An antibody Fv against a Phytophthora gag domain-containing protein

The starting design is an antibody Fv whose heavy chain (HC) and light chain (LC) sit against a helix and the following loop of a retrotransposon gag domain-containing protein from Phytophthora.

Target: MTSNEPDPEPTPKKFSTKLVDIENFTGEVKDGYLDAGAGDWLKRLSIQIRLGEMVDGRTWPDPIKKMVVAAHLQGAASTWFMRRFDSLQSMTFDGLCTALRYNFRCPLDRLEINAALGSTT

Starting design: VH: EVQLVESGAEVKKPGSSVKVSCMASGGSIRNFAISWVRQAPGQGLEWMGGIIHAFKKTNYAQKFQGRVTITADASTSTVYMELSSLRSEDTAVYYCARIFVDSSSSVLSPAMDVWGQGTTVTVSS VL: QSALTQPASLSGSPGQSITISCSGSSSDIGRDYAVSWYQQHPGKAPKLIIYDNSKRPSGVSDRLSGSKSGTTASLTISGLQAEDEADYYCSSYTSSRELVFGGGTKLTVL

The predicted pose of the binder on its target:
Amino acid sequence: MTSNEPDPEPTPKKFSTKLVDIENFTGEVKDGYLDAGAGDWLKRLSIQIRLGEMVDGRTWPDPIKKMVVAAHLQGAASTWFMRRFDSLQSMTFDGLCTALRYNFRCPLDRLEINAALGSTT
Amino acid sequence: EVQLVESGAEVKKPGSSVKVSCMASGGSIRNFAISWVRQAPGQGLEWMGGIIHAFKKTNYAQKFQGRVTITADASTSTVYMELSSLRSEDTAVYYCARIFVDSSSSVLSPAMDVWGQGTTVTVSS
Amino acid sequence: QSALTQPASLSGSPGQSITISCSGSSSDIGRDYAVSWYQQHPGKAPKLIIYDNSKRPSGVSDRLSGSKSGTTASLTISGLQAEDEADYYCSSYTSSRELVFGGGTKLTVL
């Protein structure tokens, strides 16, 4: 122990999660779009997470990555997450991402689109 | 598809500096890191440092600490490497390379998947 | 004096298989980091051939395979062809947050 420092409590490992600066995902489908863009948003978020891991020199644990997701949800997406908090907390990060993509997928499936429009549209 | 185009060859005197540019097209430098790697004639690859522009973070190999500076200009999608106090031993080809960020890996897995064509820097007296 | 050790040269005959080793300390090539491999023909920039220990980028032949066990990574080239004659480098991210390269292996196809 140094003579001039207090005896520190063990601190949680610090992860540079504050470097992640990406637009919030709302879950809303905007006019002219087929879906809310969850797949593209998660791809951009995942890139930011990997860049943060490079800064830290190590991977981030799943709980930390899930906290990063939760911190960037808004509106319907935030409501969805909070309603399912216990089940989402038990998932891996990849599991959470899969659940998010599924819940906010295109409201019309491919078969319904083909049936309604035929092959000429 | 990302491409990296480097500036042209340079001939320099000992004691001077060189600044090599690396322009990225087909993607935003916010979305990946850029490394600088050099290769002296007949020698192997040597990592000099890199930049994560989105986070304004740079890291330099200890061998080059204090002589190398890596910067970026997002408006032109260009990364620069400046090496100062040049000596004859700095004669090399200087490559920029994109660090590939694979989100599907379970471990930290940086790899350089896109390379510039290389810039020859000759330091002679 | 690279952080990662590779044999300086190897040779093989057309049609044979050859394996290039890459080893280092746990801080330079350890469990928490993946290895990548690069092929370099004379006068050309390096080309990524293996990442994440064993994955091939699109357009890289399945004759090339990678593996890692402990602190040793291996690149295997089966069915050697003349175009495989090149320099090969391994690379890893380290605990000091640097990328490091092996010294390189000159592969000759005889």

All structures and changes in binding described here are computed, and none has been checked by experiment. Numbering is sequential along each chain, and residues without an HC or LC label belong to the target.

HC F55 lies against L19, Q48, L51, G52 and V55, with HC I52 also meeting L51. The third HC loop reaches from R50 to R58, while LC Y93 and LC Y33 hydrogen-bond to the backbones of M54 and G57, respectively. Each trial is compared with the best design so far, called the baseline.

Trial 1 makes the replacements HC I99→T + HC S106→G. The isoleucine rests against M54, and the serine grazes T59. The variant is predicted to bind much more tightly and becomes the baseline. Both new residues keep those contacts, while HC I52 gains M54, HC S103 hydrogen-bonds to E53 and LC Y33 settles against G57. Smaller residues may let the loop seat better, though neither replacement can be credited alone.

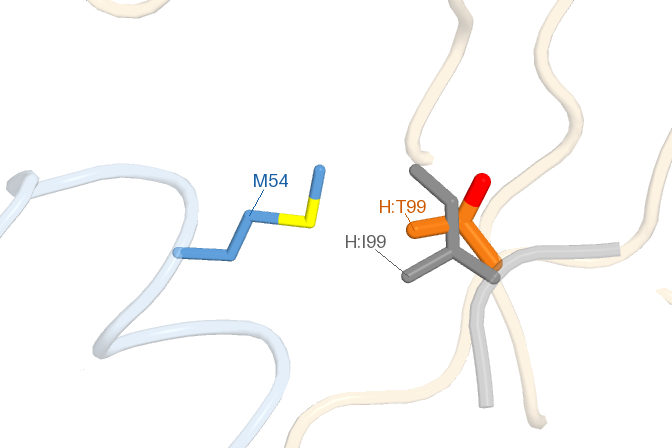
HC I99→T beside M54, with the old side chain gray, the new one orange and the target blue. Each close-up shows one of several predicted models, with close polar atoms joined by dashes; some don't hold up in repeat predictions, and the text doesn't count them.

Trial 2 combines HC G106→Y + HC L108→K. The glycine skims T59, and the leucine lies against E53 and G57. The pair is predicted to diminish binding sharply. The complex cannot be modelled reliably, so new contacts are unknown; crowding of the loop or loss of leucine's nonpolar fit could be responsible.

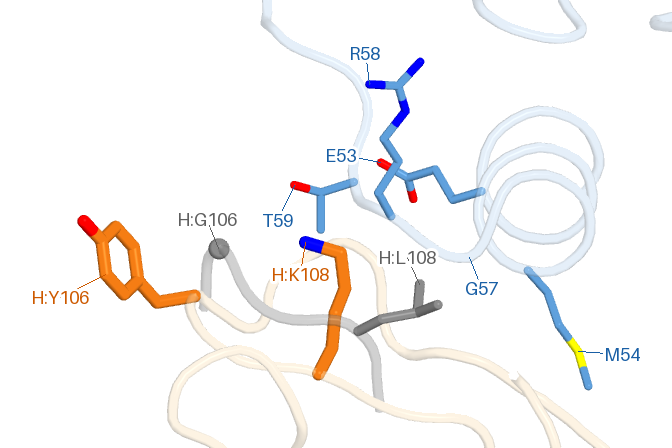
HC G106→Y + HC L108→K laid onto the baseline pose, with E53, G57 and T59.

Trial 3 tests HC A33→L + HC P110→Y. Both original residues touch M54, the proline only lightly. By the score, the variant is far inferior. No dependable pose emerges, but both side chains grow, and there may be little spare room around M54.

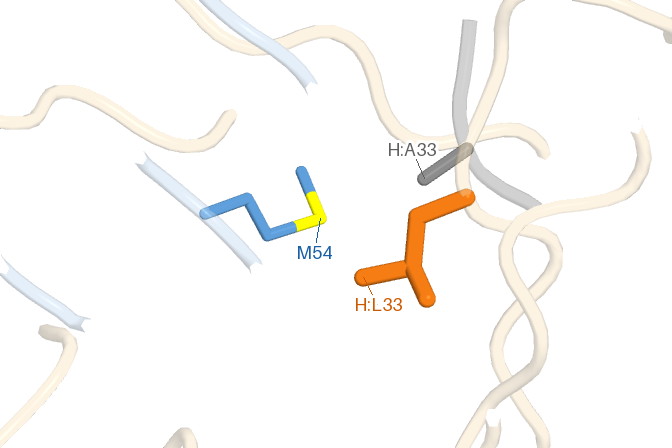
HC A33→L beside M54.

In trial 4, LC Y33→S replaces a tyrosine that leans on G57 and hydrogen-bonds to its backbone. The replacement is predicted to be deleterious. Serine makes no lasting target contact, probably because its hydroxyl cannot reach as far without the ring.

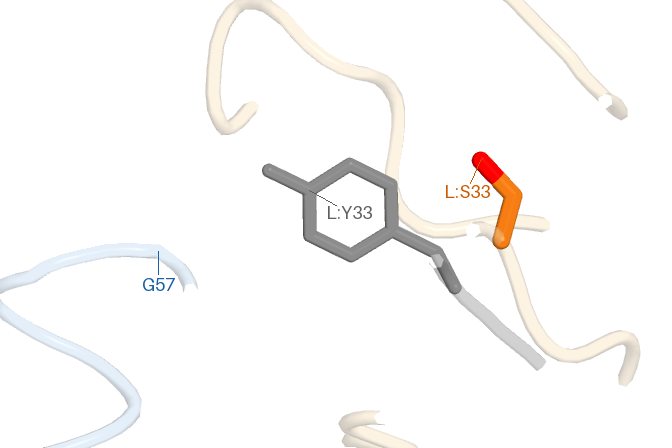
LC Y33→S with G57.

Trial 5 pairs HC I52→T + HC V107→I. The original isoleucine contacts L51, M54 and V55, while the valine brushes T59. This design is predicted to bind far more weakly, and its placement is uncertain. A smaller, polar threonine would plausibly suit that hydrophobic patch poorly, although the other replacement may contribute.

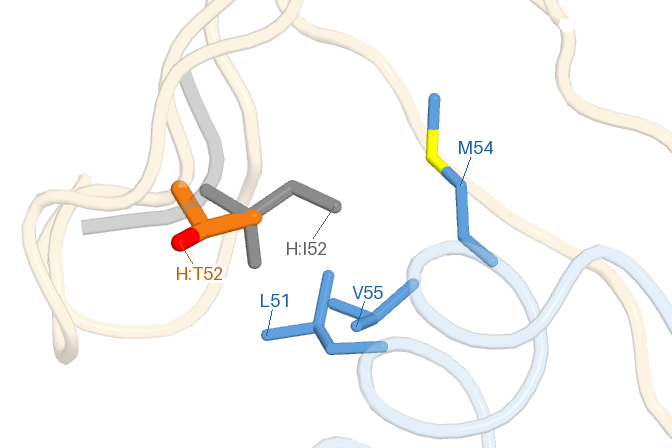
HC I52→T laid onto the baseline pose, with L51, M54 and V55.

Trial 6, LC Y93→I, changes a tyrosine that both rests against M54 and hydrogen-bonds to its backbone. The change is predicted to be strongly deleterious. There is no trustworthy pose to inspect, but isoleucine's side chain cannot form that bond and may fit less well than the flat ring.

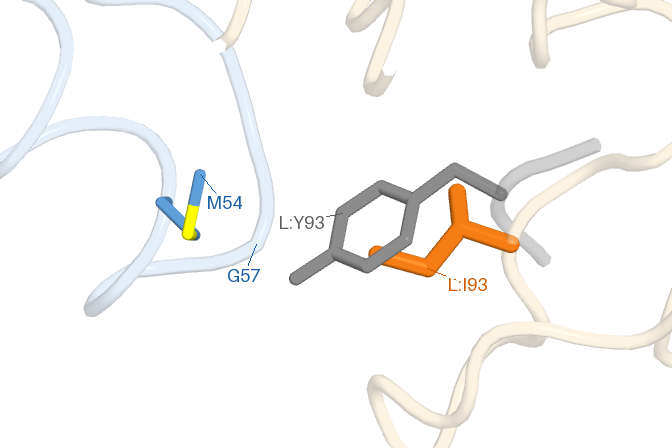
LC Y93→I with M54 and G57.

Trial 7 introduces HC R30→K + LC R97→Y. The HC arginine hydrogen-bonds through its own backbone to Q48, and the LC arginine bonds to the backbone of V55. Together the replacements are predicted to diminish binding greatly. Lysine only grazes L51, the new tyrosine lies against G57, and LC Y93 loses its hold on M54. The lost hydrogen bonds offer a likely explanation, without showing which replacement matters more.

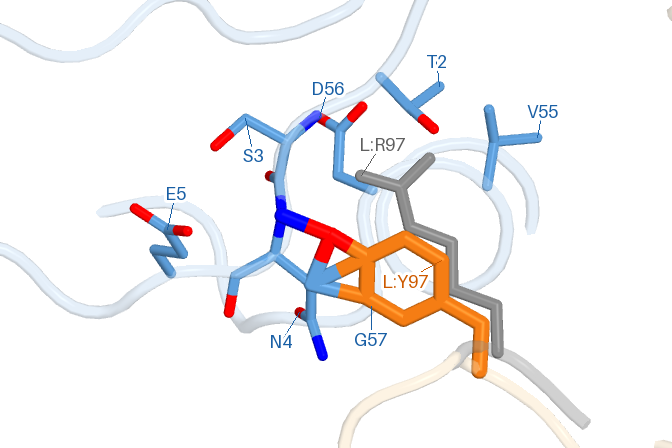
LC R97→Y with V55, D56, G57 and the target's N-terminal segment.

Trial 8 makes HC F55→R + HC L108→R. In the baseline, the phenylalanine covers L19, V20, Q48, L51, G52 and V55, and the leucine meets E53 and G57. The result is far inferior by the score and has no reliable pose. Either position may resist exchanging a hydrophobic side chain for a charged one.

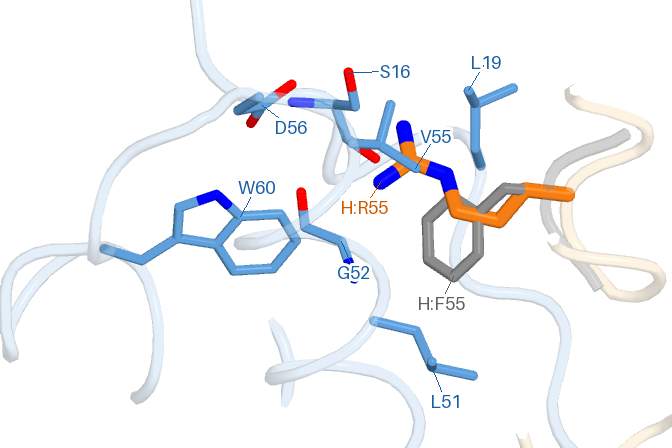
HC F55→R laid onto the baseline pose, near L19, L51, G52 and V55.

Trial 9 tests HC R30→N, at the residue whose backbone bonds to Q48. The variant is predicted to bind more weakly. Asparagine merely brushes L51, LC Y93 loses its packing against M54, and LC R97 loses its bond to V55. Since the Q48 bond is also absent in the lysine variant, arginine may help position this backbone in a way that charge alone does not.

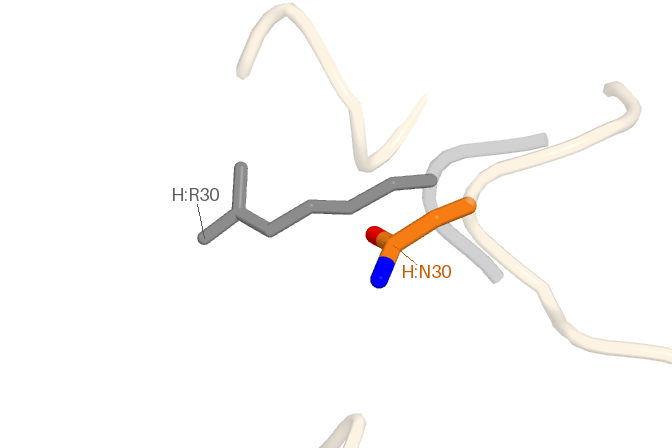
HC R30→N, with no target residue near enough to draw.

In trial 10, HC G106→N replaces the glycine that skims T59. The effect is predicted to be neutral, and the baseline keeps glycine. Asparagine touches T59 just as lightly. The backbones of HC S105 and HC V107 gain hydrogen bonds to R50, while the HC S103 bond to E53 and the LC Y33 packing against G57 disappear. These gains and losses appear to cancel, so glycine is not essential here.

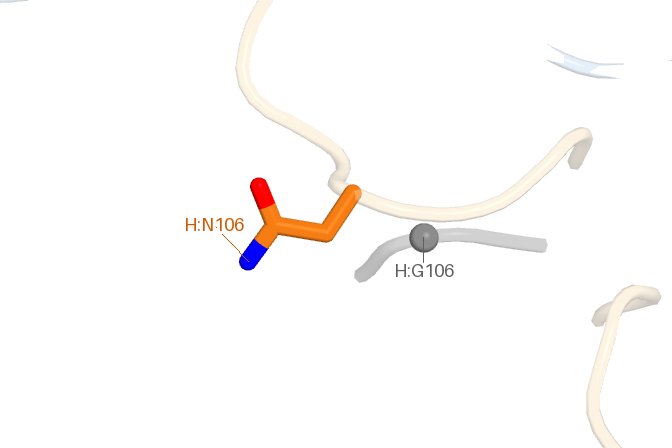
HC G106→N, with no target residue near enough to draw.

Trial 11 joins HC S103→K + HC G106→F. The serine hydrogen-bonds to E53, and the glycine lies at the edge of T59. The combination is predicted to be highly deleterious, and no credible pose is found. Lysine might seem a natural partner for E53, but two large side chains may distort the loop.

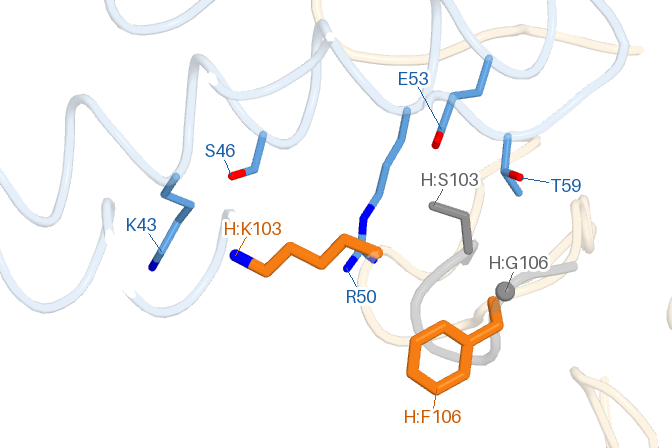
HC S103→K + HC G106→F laid onto the baseline pose, near R50, E53 and T59.

Trial 12 isolates HC L108→R, where leucine contacts E53 and G57. Alone, this replacement is predicted to diminish binding severely. As with every positively charged replacement here, the pose is unresolved. A compact nonpolar fit seems to matter more than a possible charge pair with E53.

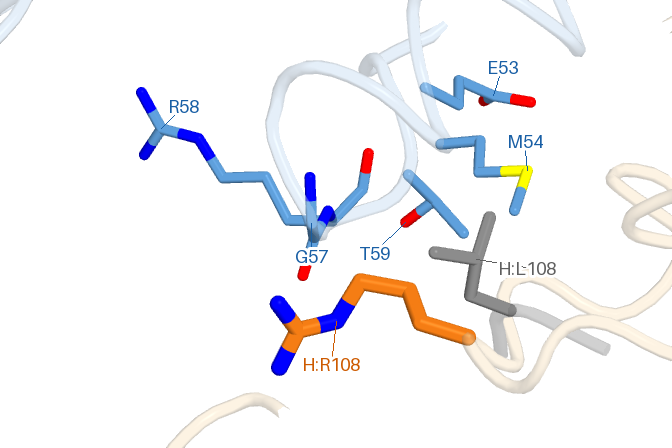
HC L108→R laid onto the baseline pose, near E53, M54, G57 and R58.

Trial 13 makes HC F55→M, replacing the ring that spans L19, V20 and the helix from Q48 to V55. The design is predicted to bind much more weakly. Methionine retains L19, Q48, L51 and V55 but misses V20 and G52. Hydrophobicity alone appears insufficient: a broad ring can probably lie close over G52, which has no side chain, in a way that a flexible chain cannot.

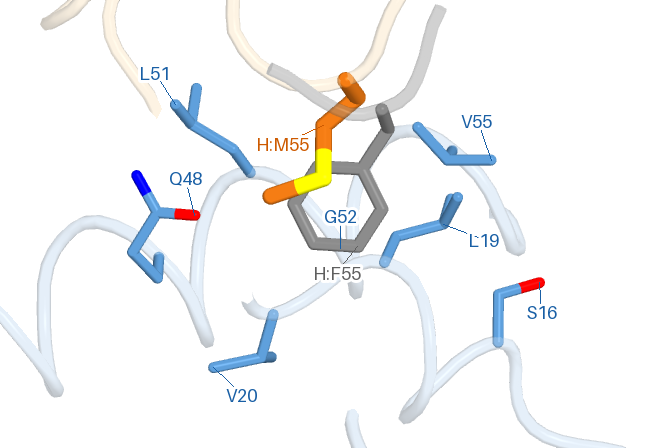
HC F55→M among L19, V20, Q48, L51, G52 and V55.

Trial 14 tests HC F55→R by itself, removing the same ring from the same patch. It is far inferior by the score. The antibody cannot be placed with confidence, but arginine presumably loses the ring's fit, as methionine does, and adds the cost of burying a charge.

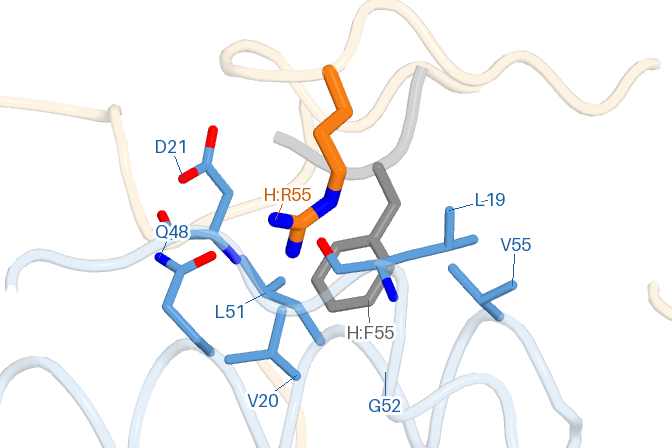
HC F55→R laid onto the baseline pose, near L19, V20, D21, L51 and V55.

Trial 15, LC Y93→D, revisits the tyrosine that touches M54 and bonds to its backbone. The replacement is predicted to diminish binding. Aspartate finds no stable contact, and LC Y33 loses both its bond and its packing at G57. Like isoleucine, it probably lacks tyrosine's shape and reach, though the contacts do not explain its milder penalty.

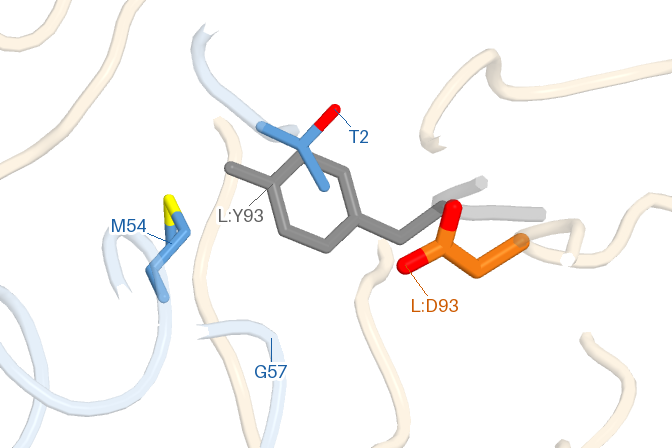
LC Y93→D with T2, M54 and G57.

Trial 16 introduces LC S95→R, where serine has no persistent target contact. The replacement is predicted to boost binding and joins the baseline. Arginine makes no persistent contact either, so the contacts leave this gain unexplained.

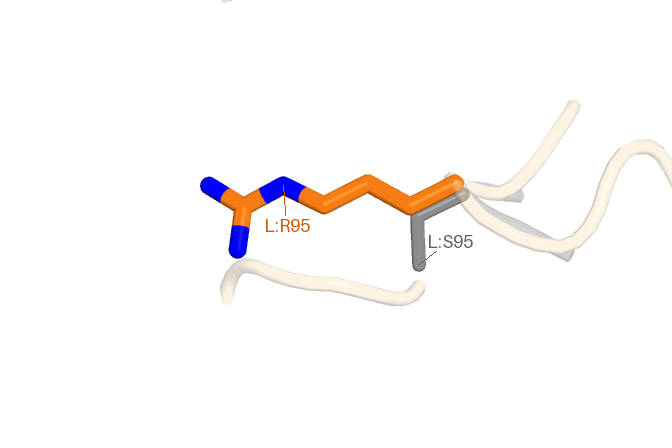
LC S95→R, with no target residue near enough to draw.

The best design overall carries HC I99→T + HC S106→G + LC S95→R. It is predicted to bind much more tightly than the start, with moderate confidence in the modelled interface.

Final design: VH: EVQLVESGAEVKKPGSSVKVSCMASGGSIRNFAISWVRQAPGQGLEWMGGIIHAFKKTNYAQKFQGRVTITADASTSTVYMELSSLRSEDTAVYYCARTFVDSSSGVLSPAMDVWGQGTTVTVSS VL: QSALTQPASLSGSPGQSITISCSGSSSDIGRDYAVSWYQQHPGKAPKLIIYDNSKRPSGVSDRLSGSKSGTTASLTISGLQAEDEADYYCSSYTRSRELVFGGGTKLTVL

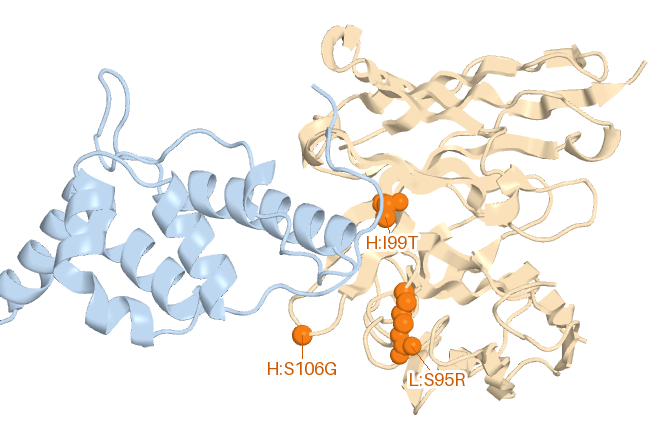
The final complex, with the target pale blue, the binder pale orange and side chains that differ from the start as orange spheres.

Against this target, the predictions favor close hydrophobic coverage of L51, M54 and V55, with isoleucine at HC 52 and a phenylalanine at HC 55 that also reaches L19 and V20. Around M54 they favor compact residues, as in HC A33, HC T99 and HC P110, and beside E53 and G57 a nonpolar leucine at HC 108.

Polar contacts border this core. The favored arrangement has LC Y93, LC R97 and LC Y33 reaching the backbones of M54, V55 and G57, HC R30 bonding to D21 and Q48, HC D102 forming a salt bridge with R50, and HC S103 bonding to E53. Arginine is also favored at LC 95, outside the steady contacts. The predictions argue against putting positive charge at HC 55 or HC 108, exchanging the contacting aromatic rings for other shapes and, on the evidence of paired replacements only, adding bulk around M54 or large side chains in the middle of the third HC loop.